The surface this nanobody covers has two parts: a helical face with exposed hydrophobic side chains, and neighbouring strands that carry polar and positively charged ones. It belongs to an AlpA family transcriptional regulator from Bradyrhizobium.

Target sequence: MATRPEITGRKTQSTVTLMAYSIEQFCQAHGISIDLYFKMQRQGLGPATMKVGSRTLISVEAAAAWRRERESDAKNFTAAE

Starting nanobody: QLQLVESGGGLVQAGGSLRLSCTASGSADEMGWFRQGPGKEREFVAYIYWDDGRSNYADSVKGRFTISRDNAKNTLYLQMNSLKSEDTAVYYCAALITVSGRQYTVWGKGTRVTVSS

Predicted complex (target, then binder):
Amino acid sequence: MATRPEITGRKTQSTVTLMAYSIEQFCQAHGISIDLYFKMQRQGLGPATMKVGSRTLISVEAAAAWRRERESDAKNFTAAE
Amino acid sequence: QLQLVESGGGLVQAGGSLRLSCTASGSADEMGWFRQGPGKEREFVAYIYWDDGRSNYADSVKGRFTISRDNAKNTLYLQMNSLKSEDTAVYYCAALITVSGRQYTVWGKGTRVTVSS
Repeated sequence: MATRPEITGRKTQSTVTLMAYSIEQFCQAHGISIDLYFKMQRQGLGPATMKVGSRTLISVEAAAAWRRERESDAKNFTAAE
Repeated sequence: QLQLVESGGGLVQAGGSLRLSCTASGSADEMGWFRQGPGKEREFVAYIYWDDGRSNYADSVKGRFTISRDNAKNTLYLQMNSLKSEDTAVYYCAALITVSGRQYTVWGKGTRVTVSS
């Protein structure tokens, strides 16, 4: 059974599908900390983003691409290299 | 290149207060505060959404620290109250910027906060 309130934004969601995440939502949905997000963006290993006004959003497509990159490229994080 | 300048660190007694400032030399997408205590990994402290002002805090500082911003001055603040020895750390301002369609993080050099008992 699904999520607790406020874990994924209020969702719900079968009729309205999120098309983009906020930074907080992206992190919660992927089980990572905001600290790790800032670290990844420093290293060029985070998702592509879009700027809407002054807000950072991550499209569902960009998050999916990022997930695939992480899955297929475990070497980016496997060795201290 | 965006530059971040933190100020306001210093030595303070436990239970005391300090206010940190971070001035950005240009536009940033998002900004937040992080800290690194002696022998520890850098950790998240507080983050503010630039568009609506919503704030997020690490559990360890919730209720004691308040993040705020002054958009006209490109300045981020951290009001730290009821300080504890565990709050001793170098505090870093961090900003996210977009260059050529890619977002990346800029870190300030940090300001040192020491809380003595």

At the start, binder F34, Y47, A94, L96, T105 and W107 gather around target F38 on the helical face. Along the strands, binder D29 pairs with target K51, and binder D51 and D52 with target R55. Numbering runs sequentially along each chain, with no antibody scheme.

Every structure and effect described here comes from a computed model of the interface, not from measurement. Each candidate is one edit to the incumbent, the best design so far, and is compared with it.

## Candidate 1: G101->Q

Problem: What happens when binder G101 gains a glutamine side chain?

Solution: Predicted binding is reduced. The glycine has no consistent contact with the target, and the variant cannot be placed reliably, so the contacts offer no explanation.

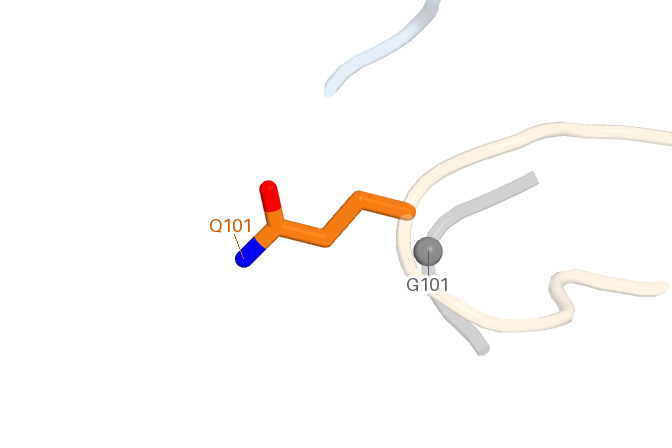
G101->Q, with the old residue gray and the new one orange; target residues, blue in close-ups, are too distant to appear here. Throughout, dashed lines are the polar contacts of just the one model drawn; the text goes by what most predictions agree on, which may be fewer bonds.

## Candidate 2: E30->L

Problem: Can leucine stand in for binder E30?

Solution: Computed binding goes down sharply. The glutamate rests against target T56 and hydrogen-bonds to its backbone, while the leucine variant has no dependable pose. A hydrocarbon side chain cannot make that bond, a likely reason for the loss.

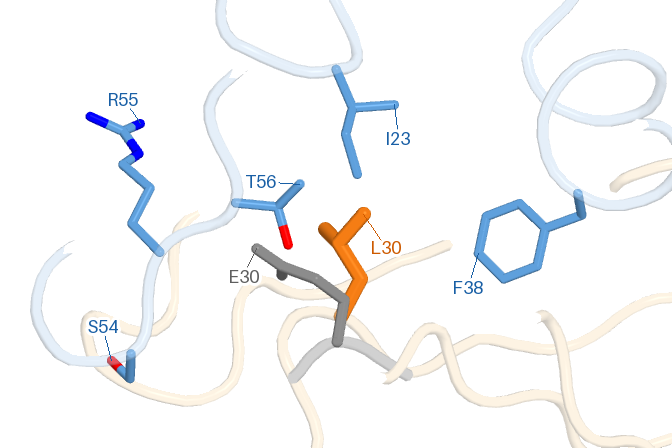
E30->L laid onto the earlier design's pose, with target I23, F38, S54, R55 and T56.

## Candidate 3: R54->D

Problem: How does reversing the charge at binder position 54 play out?

Solution: Predicted binding is improved, and this candidate becomes the incumbent. The arginine forms a salt bridge with target E24 but sits close to the like-charged target R55. Aspartate pairs with R55 instead, so relief from repulsion plausibly outweighs the lost bridge. Binder Y49 also settles against that arginine, and binder D29 and D51 gain backbone hydrogen bonds to target S54.

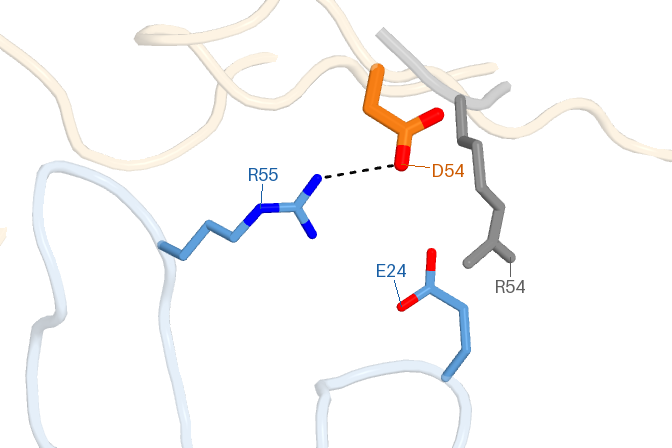
R54->D beside target E24 and R55.

## Candidate 4: A94->W

Problem: What does a large aromatic ring do in place of binder A94?

Solution: The edit is predicted to be severely damaging. Alanine lies against target F38, and with tryptophan the model finds no convincing arrangement. The cluster around F38 probably has no room for the extra bulk.

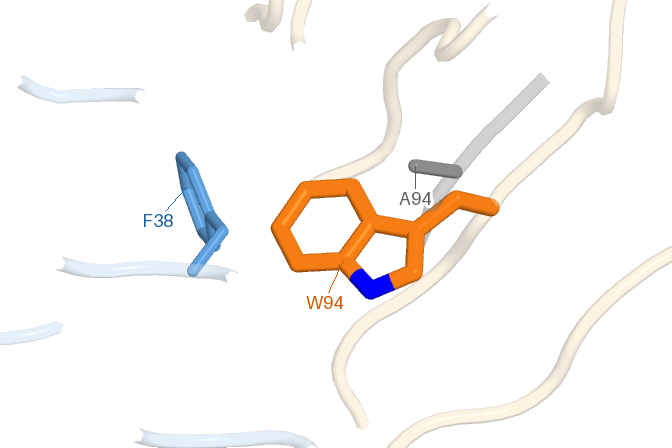
A94->W next to target F38.

## Candidate 5: W50->F

Problem: Does a smaller ring suit binder position 50?

Solution: This candidate ranks lower. Either ring only grazes target S54, which explains little. Elsewhere, backbone hydrogen bonds from binder D29 to target S54 and from binder T105 to target R42 disappear, so the effect may be indirect.

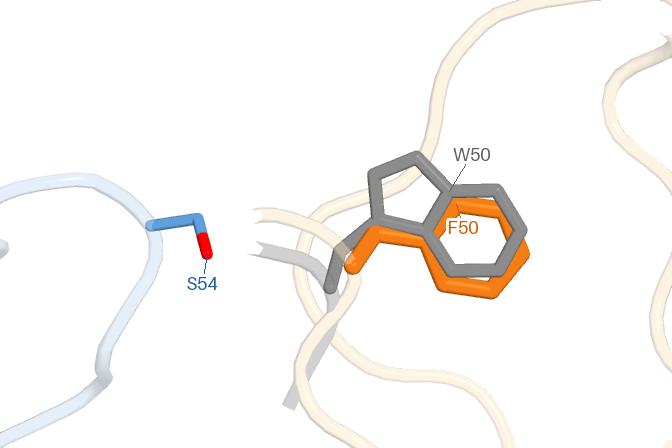
W50->F near target S54.

## Candidate 6: T105->R

Problem: How does the design fare with arginine replacing binder T105?

Solution: Predicted binding is greatly reduced. Threonine fits against target F38, Q41 and R42, hydrogen-bonding to the F38 backbone and, through its own backbone, to R42. The variant's placement is uncertain, but a long cation could both crowd this helix and repel target R42.

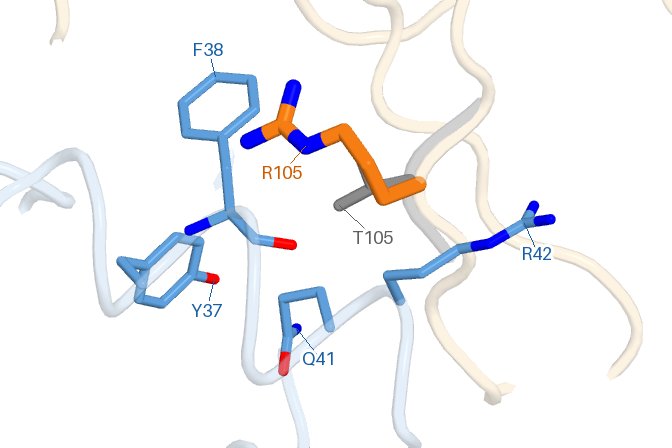
T105->R laid onto the earlier design's pose, with target Y37, F38, Q41 and R42.

## Candidate 7: G101->Q

Problem: What does glutamine at binder position 101 do now that the incumbent carries D54?

Solution: Computed binding goes up, and the edit is carried forward. Glycine only brushes target T49, whereas glutamine joins it in a backbone-to-backbone hydrogen bond. Binder E41 gains a salt bridge with target K39, and binder R42 a backbone hydrogen bond to target R42, although the backbone bonds from binder D29 and D51 to target S54 are lost. The same edit ranks lower in candidate 1, so its effect appears to depend on context.

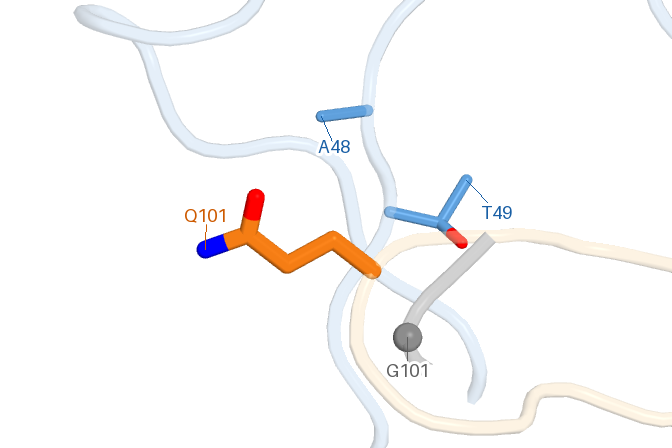
G101->Q alongside target A48 and T49.

## Candidate 8: Y47->F

Problem: What follows from removing the hydroxyl of binder Y47?

Solution: The edit is predicted to be advantageous and joins the incumbent. Both rings lie against target I23, I34 and F38. With the partners unchanged, the likely explanation is that this greasy patch prefers a ring with no polar group to accommodate.

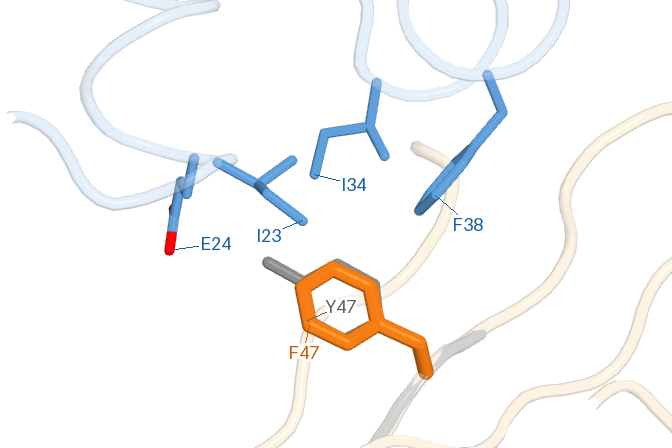
Y47->F among target I23, E24, I34 and F38.

## Candidate 9: E30->Q

Problem: Is a neutral amide a good exchange for the acid at binder position 30?

Solution: Computed binding goes down. Glutamine keeps a hydrogen bond to target T56 but loses glutamate's bond to that residue's backbone, along with the close packing. A carboxylate, which accepts hydrogen bonds on either oxygen, seems the better fit. A salt bridge gained between binder D54 and target R55 does not compensate.

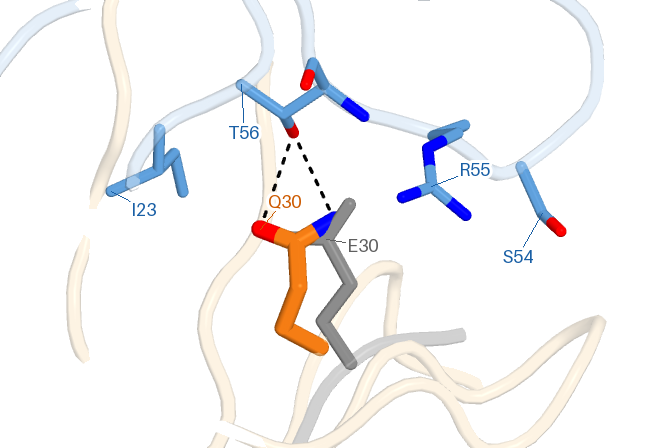
E30->Q with target I23, S54, R55 and T56.

## Candidate 10: Q101->G

Problem: With F47 in place, what if binder position 101 returns to glycine?

Solution: Predicted binding is essentially unchanged, and the incumbent keeps Q101. The backbone bond to target T49 goes, as does the bridge from binder E41 to target K39. Other contacts appear, including binder F34 against target D35 and binder D54 with target R55, and these may offset the losses.

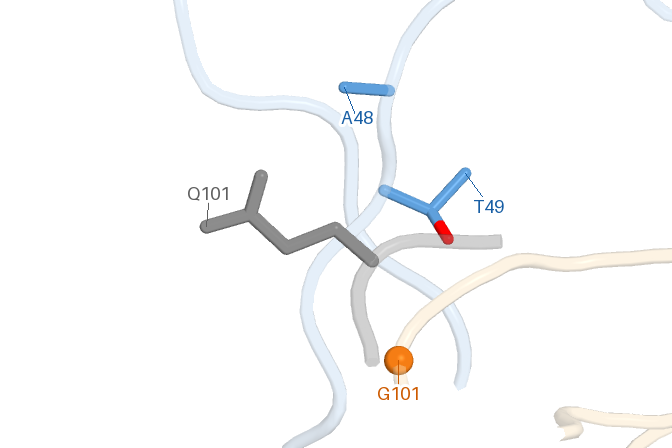
Q101->G beside target A48 and T49.

## Candidate 11: E30->L

Problem: How does leucine at binder position 30 perform in the current incumbent?

Solution: It again ranks far lower. This time leucine is modelled against target I23, and glutamate's hydrogen bonds and packing with target T56 are gone. Together with the glutamine result, this suggests that the penalty grows as polar bonding to T56 is stripped away.

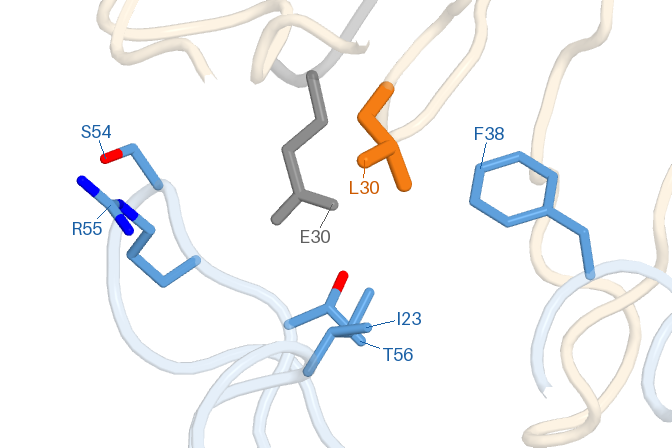
E30->L among target I23, F38, S54, R55 and T56.

## Candidate 12: T98->I

Problem: What comes of swapping binder T98 for isoleucine, similarly branched but nonpolar?

Solution: Computed binding drops steeply. Both side chains lie along target T49, M50 and K51, but isoleucine merely touches target T56, where threonine makes a hydrogen bond. The hydroxyl appears to supply something that packing cannot replace.

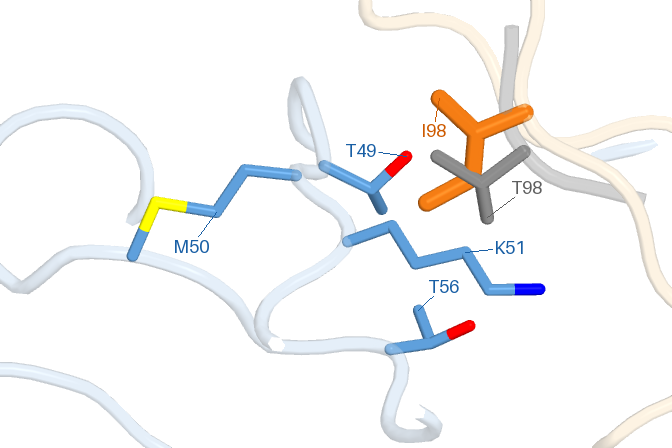
T98->I with target T49, M50, K51 and T56.

## Candidate 13: F47->W

Problem: Does binder position 47 benefit from a larger ring?

Solution: Tryptophan is predicted to be highly damaging. Phenylalanine nestles among target I23, I34 and F38, while the variant yields no trustworthy pose. Tyrosine and tryptophan each add size and a polar group, and either feature could be unwelcome here.

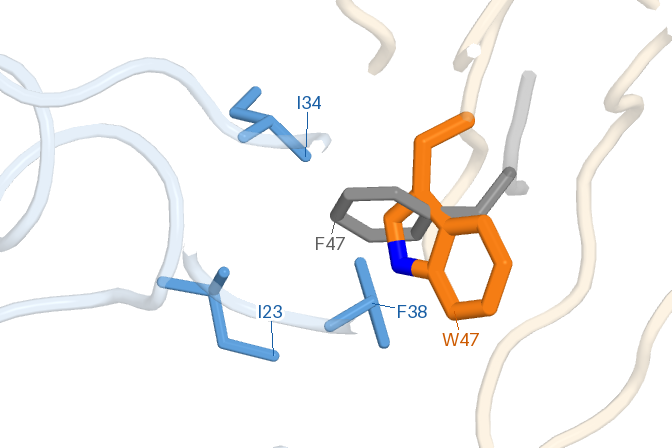
F47->W near target I23, I34 and F38.

## Candidate 14: Q103->I

Problem: What is the effect of a hydrophobic side chain in place of binder Q103?

Solution: Predicted binding is strongly reduced. Isoleucine contacts target Y37, Q41, T49 and T56, but gives up glutamine's hydrogen bond to Y37. Binder T98 also loses its bond to target T56. The new packing, even with an added salt bridge from binder E30 to target K51, seems a poor trade for those bonds.

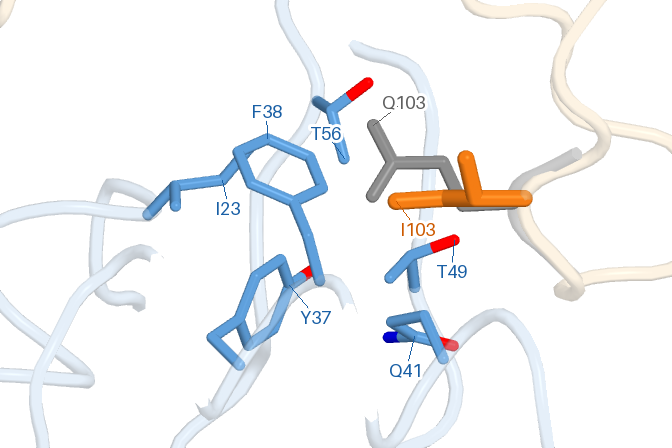
Q103->I with target I23, Y37, F38, Q41, T49 and T56.

## Candidate 15: Q101->W

Problem: How does binder position 101 respond to tryptophan?

Solution: The edit is predicted to be tolerated, with no clear gain, so Q101 stays. Both residues make the same main-chain hydrogen bond with the backbone of target T49. That bond uses no side-chain atoms, which may be why such different residues rank alike.

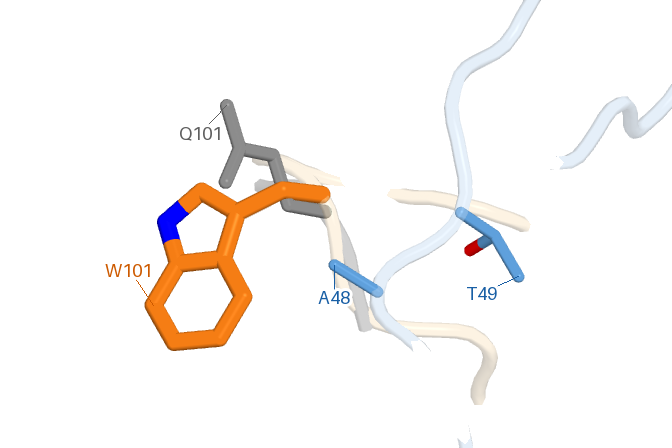
Q101->W next to target A48 and T49.

## Candidate 16: D54->S

Problem: What happens when binder D54 becomes a small, neutral serine?

Solution: The candidate ranks higher and takes over as incumbent. By this stage the aspartate has no stable target contact, and serine only skims target R55, so contacts do not account for the gain. The order of serine over aspartate over arginine suggests that shedding the arginine matters more than adding a negative charge.

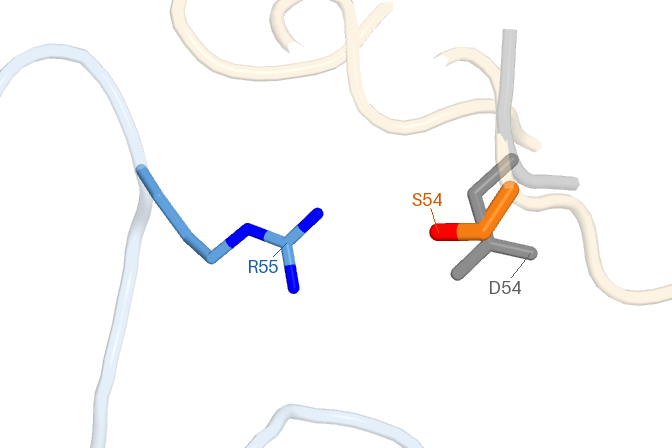
D54->S beside target R55.

## What this target wants

The best design overall is candidate 16, which carries Y47->F, R54->S (by way of aspartate) and G101->Q. Its predicted binding is greatly improved over the start, and its interface is modelled with confidence.

Final sequence: QLQLVESGGGLVQAGGSLRLSCTASGSADEMGWFRQGPGKEREFVAFIYWDDGSSNYADSVKGRFTISRDNAKNTLYLQMNSLKSEDTAVYYCAALITVSQRQYTVWGKGTRVTVSS

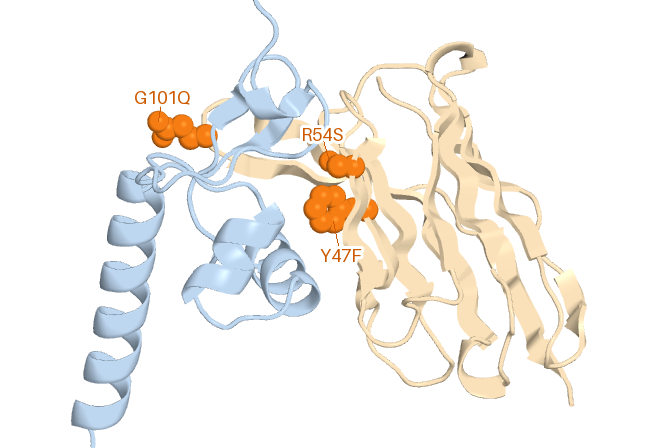
The whole final complex, with the target pale blue, the binder pale orange and the side chains that differ from the start as orange spheres.

On the helical face, the predictions favor a closely fitted hydrophobic cluster: binder F34, F44, F47 and L96 around target F38. Phenylalanine is the best of the rings tried at binder position 47, while alanine at 94 and threonine at 105 rank far above their bulky replacements.

Beside that cluster, they favor specific hydrogen bonds: glutamate at binder position 30 and threonine at 98 for target T56, and glutamine at binder position 103 for target Y37. Acidic binder D29, D51 and D52 complement target K51 and R55 in the model, though no candidate tests them. Binder position 54 does best with a small neutral residue, 50 prefers tryptophan to phenylalanine, and 101 accepts glutamine, glycine or tryptophan in the later designs.

The changes predicted to be worth avoiding are extra bulk around target F38, positive charge near target R55 or at binder position 105, and hydrophobic replacements for the side chains that hydrogen-bond to target T56 and Y37.